Mutating an antibody Fv against a Gordonia RelE/ParE family toxin

The target is a type II toxin-antitoxin system RelE/ParE family toxin from Gordonia sp., possibly one domain of it: MVDGVKPVEWRGDSSDVIRSLSEDLRDDLGYMLHQVQTDRTPSDFRPMPTVGAGVYELRASDSDGIARLMYIAKFAEAVYVLHVFQKKTQKTPQKDIDKAAKRLRDLMRERNG

The starting Fv, with heavy (HC) and light (LC) chains each numbered sequentially: VH: DVQLQESGPSLVKPSQTLSLTCSVTGDSKASYDWSWIRKFPGNRLEYMGYVLEWISRHYNPSLKSRISITRDTSKNQYYLDLNSVTTEDTATYYCANMSLTYWGQGTLVTVSA VL: DIVLTQSPATLSVTPGNSVSLSCRASQSMGNNIHWYQQKSHESPRLLIKFVSESISGIPSRFSGSGSGTDFTLSINSVETEDFGMYFCQQSKKPNITFGGGTKLEIK

Structure prediction before any mutation:
Amino acid sequence: MVDGVKPVEWRGDSSDVIRSLSEDLRDDLGYMLHQVQTDRTPSDFRPMPTVGAGVYELRASDSDGIARLMYIAKFAEAVYVLHVFQKKTQKTPQKDIDKAAKRLRDLMRERNG
Amino acid sequence: DVQLQESGPSLVKPSQTLSLTCSVTGDSKASYDWSWIRKFPGNRLEYMGYVLEWISRHYNPSLKSRISITRDTSKNQYYLDLNSVTTEDTATYYCANMSLTYWGQGTLVTVSA
Amino acid sequence: DIVLTQSPATLSVTPGNSVSLSCRASQSMGNNIHWYQQKSHESPRLLIKFVSESISGIPSRFSGSGSGTDFTLSINSVETEDFGMYFCQQSKKPNITFGGGTKLEIK
């Protein structure tokens, strides 16, 4: 097992959004992101193939709301956080899927260019 | 290999602040995600908290009003401050990485008048 | 907080015999349970991670099992160097917690 911590690259406003969450939501997402950075299985996640291959979503909730973090971690240089958002319903809104997908396309262009 | 060494006073008076330093040497890849743990005389382990400069920090709720965990990356050192100590804070204090795979040797701190 | 309850609190064993140490969690843990040994005057040492994954340098007589809320550390043919404290630890939630420990002592 590699004992190092893979760095995080924050796309778009994702860093600002996670910092604005309630303490409980931020702590849960941050802890799970650290699990990803150390090549561990996060405690509450799901694949997001509608965004792209290798994209996953971390899931946090508390009494005040629901938050999600979409990331891709298959690249050697970093864990890329594509999108962080709060939601009012159980289903991930299409607008958030589209935003993460655009940020993934932008990322892939930057990595290849 | 990574090596951790705790340092600081072994005796602290009630109502004072307990201040400890963790010095990290060796491979520094994991140096940014460290935590503090303590062991009470009855062999009970208590996780005190961690700091992730990227996203968040977490302190044990029982300590939250009294604890601060900070770092100086230029010195590769991590610090624990525990305010307003009582005799119930007498324990062996350990620094460790966040996944708890590397531990310092521990330092006994006695709180006594 | 996630509470980990270890039993028994003390386990007396004759070297050569096998033992099992129990850790029960207050909620389902997936694979987020780890086991540590701590001998007198030493730092804790990781024995088993993620319920059952072995650690390089740890004798093969140590093994782990379990699922849901019930987890077990097994030591086959206990040796005199194995006496000391054993703790389970959860990594599912950020307020990391330890079990109360099991003291393994010579019978």
């Amino acid at each position: 097992m590699v004992d190092g911590v893979k760095p995080v690259e924050w796309r778009g406003d994702s860093s600002d959004v996670i910092r604005s969450l309630s303490e409980d939501l931020r702590d849960d997402l941050g802890y799970m992101l650290h699990q990803v950075q150390t090549d561990r299985t996060p405690s509450d996640f799901r694949p997001m193939p509608t965004v792209g291959a290798g994209v996953y979503e971390l899931r946090a909730s508390d009494s005040d709301g629901i938050a999600r973090l979409m990331y891709i971690a298959k690249f050697a240089e970093a864990v890329y956080v594509l999108h962080v958002f709060q939601k009012k319903t159980q289903k991930t809104p299409q607008k958030d899927i589209d935003k993460a997908a655009k940020r993934l396309r932008d990322l892939m262009r930057e990595r290849n260019g | 290999d990574v090596q951790l060494q705790e340092s600081g006073p072994s005796l602290v008076k009630p109502s004072q602040t307990l201040s400890l330093t963790c010095s990290v040497t060796g491979d520094s890849k994991a140096s940014y995600d460290w935590s503090w743990i303590r062991k009470f005389p009855g062999n009970r382990l208590e996780y005190m908290g961690y700091v992730l400069e990227w996203i968040s920090r977490h302190y044990n709720p029982s300590l939250k009003s009294r604890i601060s965990i900070t770092r100086d990356t230029s010195k590769n050192q991590y610090y624990l401050d525990l305010n307003s100590v009582t005799t119930e804070d007498t324990a062996t204090y350990y620094c460790a990485n966040m996944s708890l795979t590397y531990w310092g040797q521990g330092t006994l701190v006695t709180v006594s008048a | 907080d996630i509470v980990l309850t270890q039993s028994p609190a003390t386990l007396s064993v004759t070297p050569g015999n096998s033992v099992s140490l129990s850790c029960r969690a207050s909620q389902s843990m997936g694979n987020n349970i780890h086991w540590y040994q701590q001998k007198s005057h030493e730092s804790p040492r990781l024995l088993i991670k993620f319920v059952s994954e072995s650690i390089s340098g740890i004798p093969s007589r140590f093994s782990g099992s379990g699922s849901g809320t019930d987890f077990t550390l097994s030591i086959n043919s206990v040796e005199t160097e194995d006496f000391g404290m054993y703790f389970c630890q959860q990594s599912k939630k950020p307020n990391i917690t330890f079990g109360g420990g099991t003291k393994l002592e010579i019978k």

All structures and binding outcomes described here come from a model, and none has been measured.

1. LC Lys92→Leu leaves predicted affinity about as it is. In the starting design, this CDR-L3 lysine hydrogen-bonds through its backbone to Ser43 in a target loop, whereas leucine packs against that serine. The exchange seems to be an even one, and we keep the lysine.

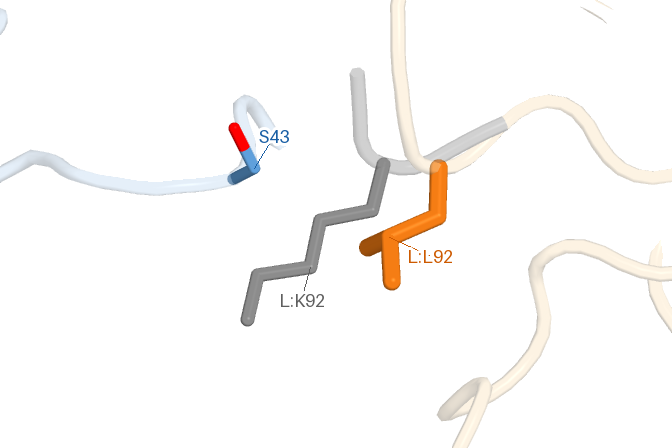
LC Lys92→Leu beside target Ser43, with the old side chain gray, the new one orange and target residues blue. The close-ups each come from a single predicted structure, whose polar contacts are dashed; the text follows the consensus of the predictions, so the two can differ.

2. With HC Met98→Ala, predicted affinity is greatly diminished. The CDR-H3 methionine lies against Tyr31 and His34, a turn apart on a target helix, and with alanine the Fv cannot be placed reliably. A methyl group is presumably too short to reach those rings.

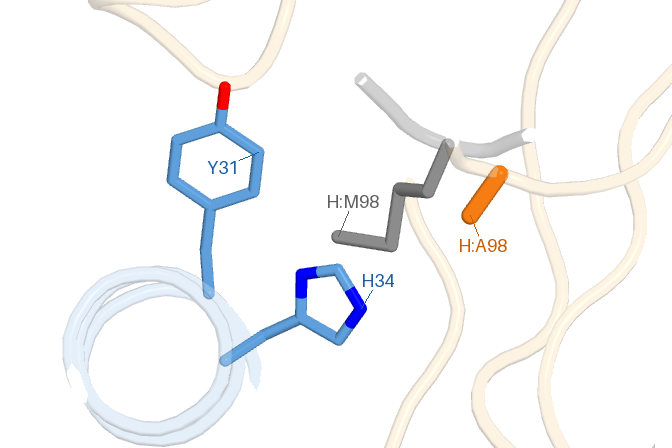
HC Met98→Ala with target Tyr31 and His34.

3. Next is LC Pro94→Phe, and modelled affinity worsens. This CDR-L3 proline rests on Asp27 and Tyr31 of the same target helix. The mutant has no dependable binding geometry, so I can only suggest that a bulky hydrophobic ring fits poorly at this acidic stretch.

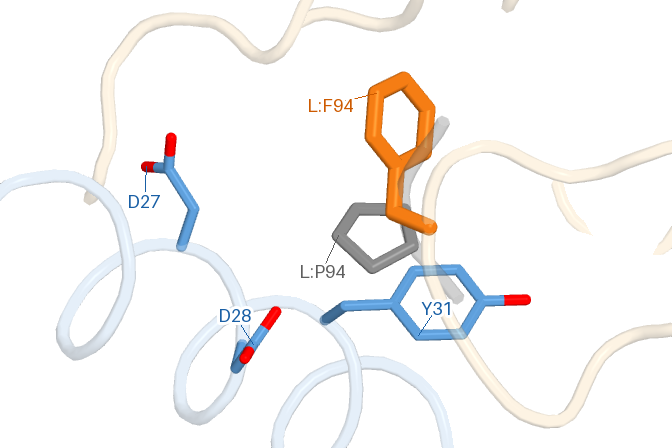
LC Pro94→Phe with target Asp27, Asp28 and Tyr31.

4. For HC Asp33→His, the computed change in binding is a decrease. The aspartate, in CDR-H1, packs against target His34 and hydrogen-bonds to it. Histidine is larger and lacks the negative charge, so it may be a poorer partner, though the mutant complex is too uncertain to confirm that.

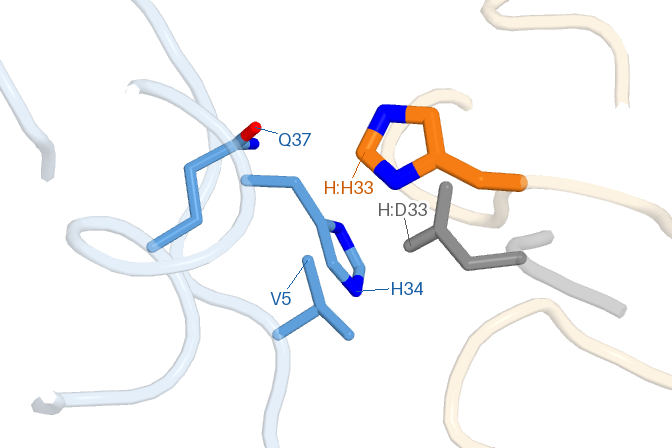
HC Asp33→His with target Val5, His34 and Gln37.

5. LC Ile96→Ser yields an Fv predicted to grip the target less firmly. The CDR-L3 isoleucine is among the side chains gathered around target Tyr31, and a small polar serine probably leaves part of that ring uncovered. No clear binding mode emerges, and the starting design remains the best design so far.

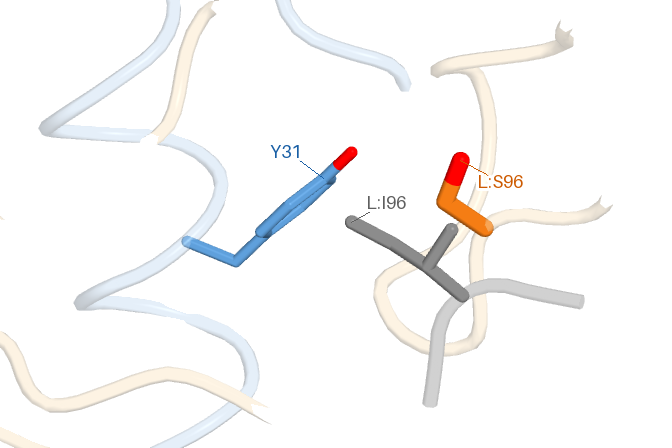
LC Ile96→Ser with target Tyr31.

6. From LC Ser91→Gly, essentially no effect on affinity is expected. This CDR-L3 residue hydrogen-bonds to target Tyr31 and Gln35 through its backbone, and glycine does the same. The serine hydroxyl therefore looks dispensable, but removing it brings no advantage and the mutation is not kept.

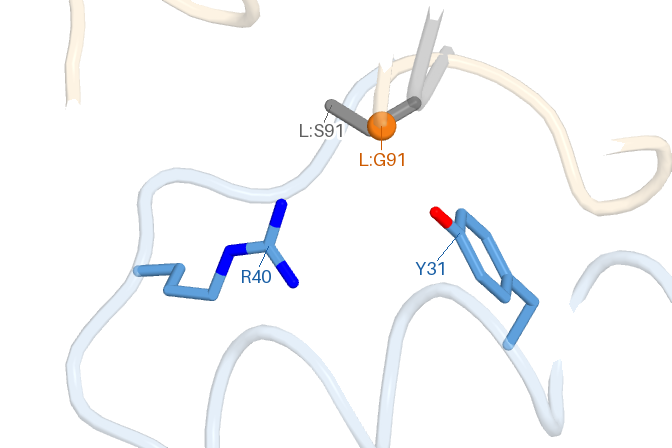
LC Ser91→Gly with target Tyr31 and Arg40.

7. Together, HC Tyr102→Phe and LC Lys93→Arg leave predicted affinity much as it was. In CDR-L3, arginine preserves the lysine's salt bridge to target Asp28. In CDR-H3, phenylalanine packs on target Asp3, which the tyrosine only grazed. CDR-H1 also picks up contacts near the target's N-terminus, while HC Ile55 leaves target Gly30. Neither conservative mutation goes forward.

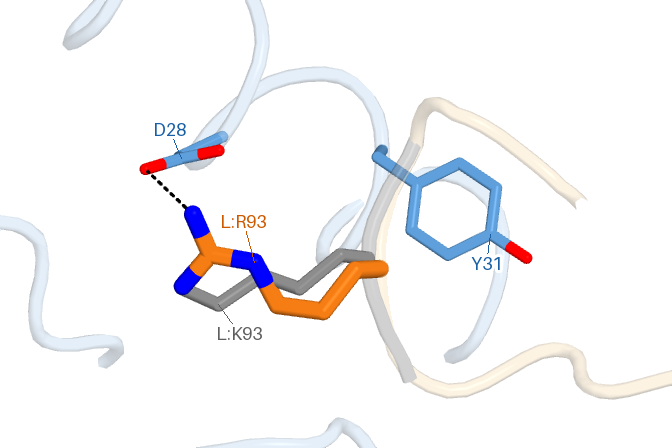
LC Lys93→Arg with target Asp28 and Tyr31.

8. With HC His58→Lys and LC Ser91→Trp, predicted affinity falls far below the best design so far. The CDR-H2 histidine only brushes target Asp27, while LC Ser91 sits close enough to bond to target Tyr31 and Gln35. I suspect an indole crowds that site, but the mutant cannot be positioned with confidence and either mutation could be responsible.

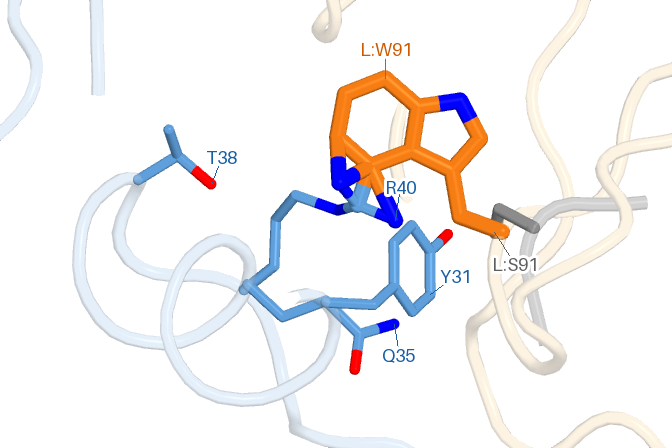
LC Ser91→Trp with target Tyr31, Gln35, Thr38 and Arg40.

9. We come to LC Pro94→Trp, and modelled affinity worsens sharply. Again no trustworthy arrangement replaces the proline's packing on target Asp27 and Tyr31. Tryptophan fares worse than phenylalanine did, consistent with broad aromatic rings being hard to accommodate here.

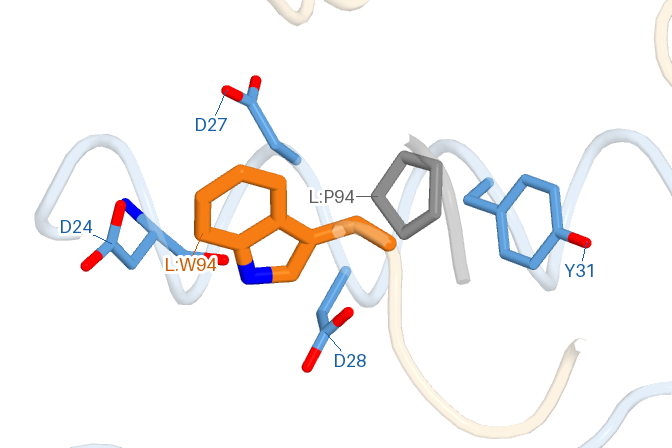
LC Pro94→Trp with target Asp24, Asp27, Asp28 and Tyr31.

10. For HC Ser99→Asn, the computed change in binding is an increase. The CDR-H3 serine hardly reaches target Arg40. Asparagine packs against it and hydrogen-bonds to target Thr38 at the end of the helix, so a longer polar side chain seems to suit this spot. CDR-H1 also gains contacts with target Asp3, Gly4 and Val5, although similar ones brought no net benefit in design 7. This becomes the best design so far.

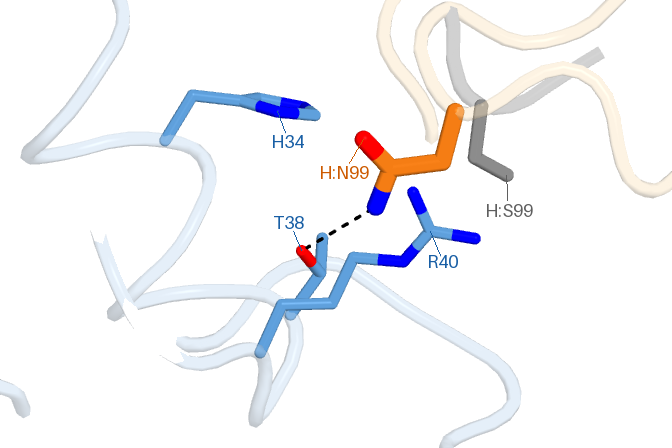
HC Ser99→Asn with target His34, Thr38 and Arg40.

11. HC Met98→Ser, made on that new background, yields an Fv predicted to grip much less firmly. As with alanine, the model finds no convincing complex once the methionine's packing on target Tyr31 and His34 is removed. A hydroxyl apparently cannot stand in for hydrophobic bulk.

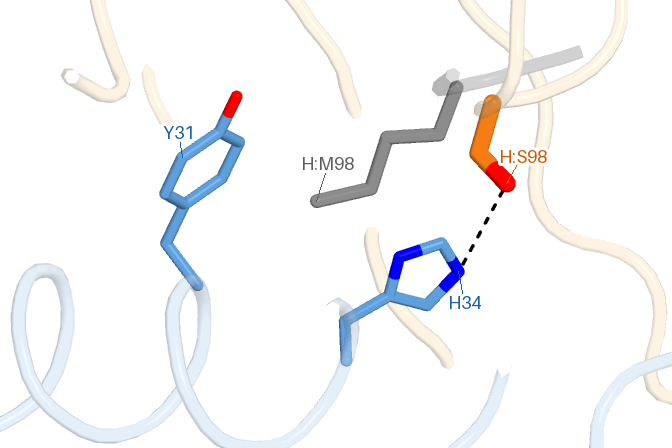
HC Met98→Ser with target Tyr31 and His34.

12. The combined effect of HC Asn99→Asp and LC Ile96→Phe on affinity is expected to be negligible. Aspartate gives up the hydrogen bond to target Thr38, but bonds to target His34 and forms a salt bridge with target Arg40. Phenylalanine covers target Tyr31 as isoleucine did. Meanwhile HC Tyr50 comes off Tyr31 and CDR-L3 loses backbone bonds to target Gln35 and Ser43, which may cancel any gain. We keep neither mutation.

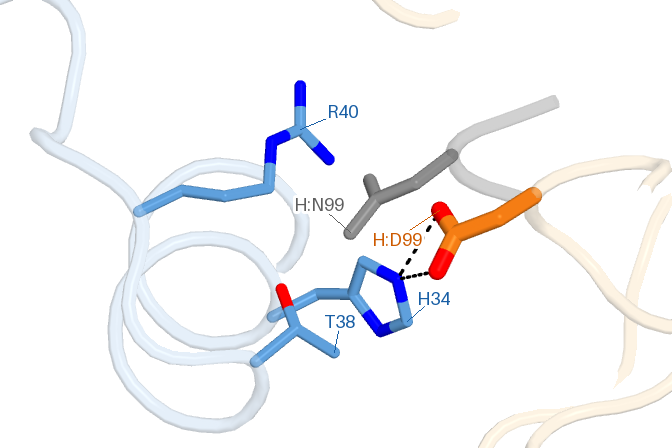
HC Asn99→Asp with target His34, Thr38 and Arg40.

13. HC Tyr102→Gln leaves predicted affinity roughly unchanged. The tyrosine's glancing contact with target Asp3 gives way to glutamine packing on target Val2. This edge of the interface seems tolerant of quite different side chains, and the tyrosine stays.

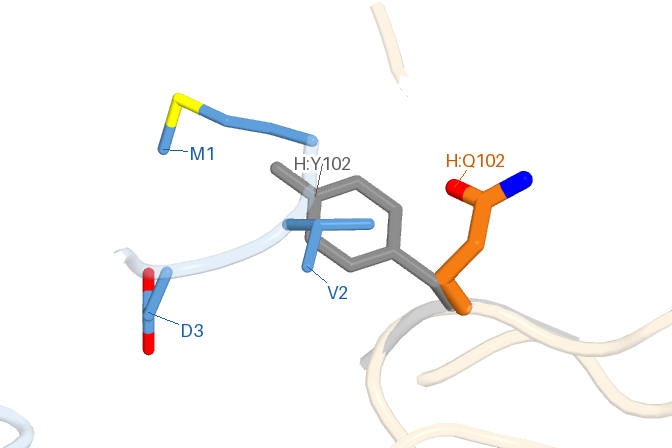
HC Tyr102→Gln with target Met1, Val2 and Asp3.

14. With HC Ala30→Gly and HC Asn99→Gly, predicted affinity is diminished. Neither glycine holds a lasting contact with the target, and HC Trp54 slips off target Leu33. The CDR-H1 alanine only skimmed target Asp3 and Gly4, so losing the asparagine's hold on target Thr38 and Arg40 is the likelier cause, though the pair does not isolate it. Glycine may also loosen either loop.

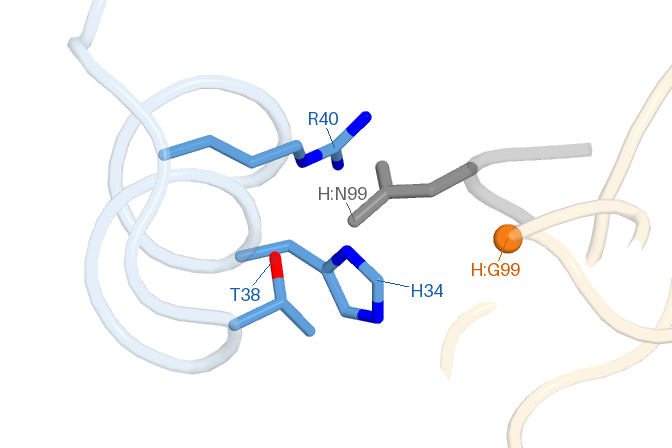
HC Asn99→Gly with target His34, Thr38 and Arg40.

15. Next is LC Pro94→Lys, and modelled affinity improves greatly. In the best design so far, the proline packs only on target Tyr31. Lysine keeps that contact, lies along target Asp27 and Asp28, and forms salt bridges with target Asp24 and Asp28. A slender, flexible cation can presumably complement this acidic helix face where the aromatic rings could not. HC Ser56 also gains a hydrogen bond to target Asp27. We carry LC Lys94 forward with HC Asn99.

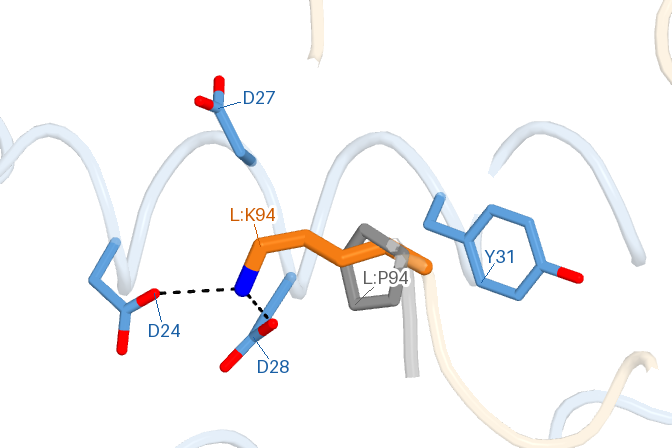
LC Pro94→Lys with target Asp24, Asp27, Asp28 and Tyr31.

16. For HC Trp54→Asp, the computed change in binding is a decrease. The CDR-H2 tryptophan packs on target Trp10, Ile18 and Gly30, a largely nonpolar patch formed by a strand and helices. Aspartate keeps the backbone hydrogen bond to target Arg19 and adds a salt bridge to it, but abandons the packing. An ion pair seems poor compensation for that buried surface, so the tryptophan stays.

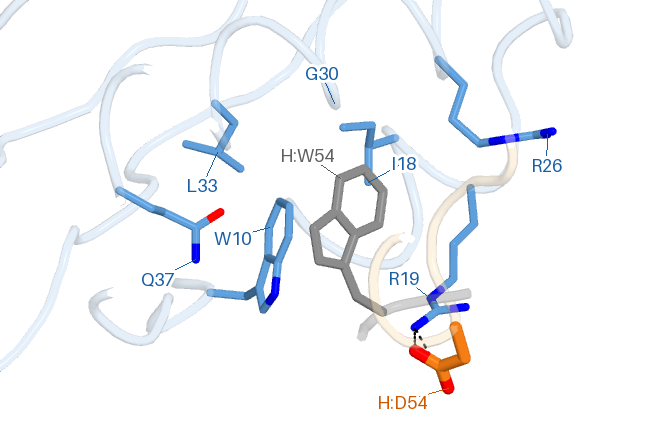
HC Trp54→Asp with target Trp10, Ile18, Arg19 and Gly30.

17. HC Met98→Leu with LC Ser91→Asp yields an Fv predicted to grip more firmly. Leucine lets go of target Tyr31 but still packs on target His34, apparently supplying the bulk that alanine and serine lacked. Aspartate retains the backbone bonds to target Tyr31 and Gln35, and adds packing and a salt bridge with target Arg40. HC Trp54 also settles against target Arg19 and Arg26, while CDR-H1 loses some N-terminal contacts. The salt bridge is an appealing explanation, but neither mutation is tested alone. Both enter the best design so far.

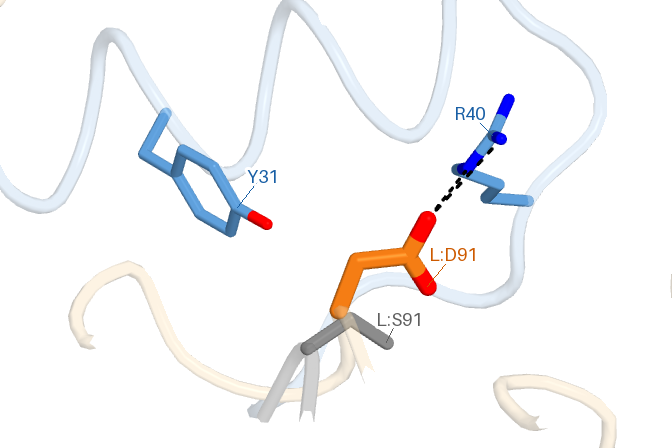
LC Ser91→Asp with target Tyr31 and Arg40.

18. The effect of HC Ser31→Asn and HC Ile55→Leu on affinity is expected to be strongly detrimental. In CDR-H1, neither serine nor asparagine engages the target consistently. In CDR-H2, isoleucine packs on target Trp10, Ile18 and Gly30 and bonds through its backbone to target Arg26, whereas leucine merely grazes Arg26. HC Trp54 also loses its packing on Ile18 and its bond to Arg26. Isoleucine's β-branched shape may seat the whole loop, although I cannot exclude a contribution from HC Asn31. Both mutations are dropped.

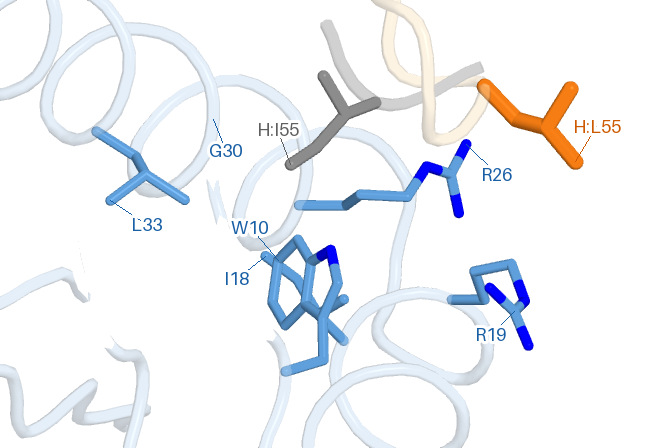
HC Ile55→Leu with target Trp10, Ile18, Arg26 and Gly30.

The best design overall is design 17, which carries HC Met98→Leu, HC Ser99→Asn, LC Ser91→Asp and LC Pro94→Lys. Its interface is modelled with confidence, and it is predicted to bind far better than the starting Fv.

Its sequence is: VH: DVQLQESGPSLVKPSQTLSLTCSVTGDSKASYDWSWIRKFPGNRLEYMGYVLEWISRHYNPSLKSRISITRDTSKNQYYLDLNSVTTEDTATYYCANLNLTYWGQGTLVTVSA VL: DIVLTQSPATLSVTPGNSVSLSCRASQSMGNNIHWYQQKSHESPRLLIKFVSESISGIPSRFSGSGSGTDFTLSINSVETEDFGMYFCQQDKKKNITFGGGTKLEIK

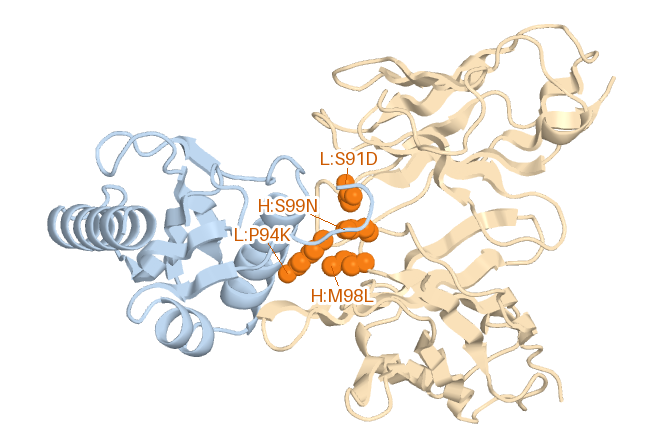
The whole final complex, with the target pale blue, the Fv pale orange and side chains that differ from the start shown as orange spheres.

Against this target, the predictions favor nonpolar packing on Tyr31 and His34, with complementary charges on either side. HC 98 needs a sizeable hydrophobic side chain, methionine or leucine, and LC 96 does better with isoleucine than with serine. HC Tyr50 and HC Leu52 add to this packing, and aspartate is preferred to histidine at HC 33. The target's Trp10, Ile18 and Gly30 patch is best covered by HC Trp54 and HC Ile55.

The acidic face around target Asp24 and Asp28 favors lysine at LC 94, the largest predicted gain from a single mutation. Toward target His34, Thr38 and Arg40, the predictions favor a polar group with some reach at HC 99, such as asparagine, which bonds to His34 in the final complex. They probably also favor aspartate at LC 91, pairing with Arg40 while its backbone holds target Tyr31 and Gln35. LC 92 and HC 102 appear more forgiving.

The predictions argue against small residues at HC 98, aromatic rings at LC 94, and trading HC Trp54 for an acid. Tryptophan at LC 91, glycine at HC 99 and leucine at HC 55 also look worth avoiding, though each appears only alongside another mutation.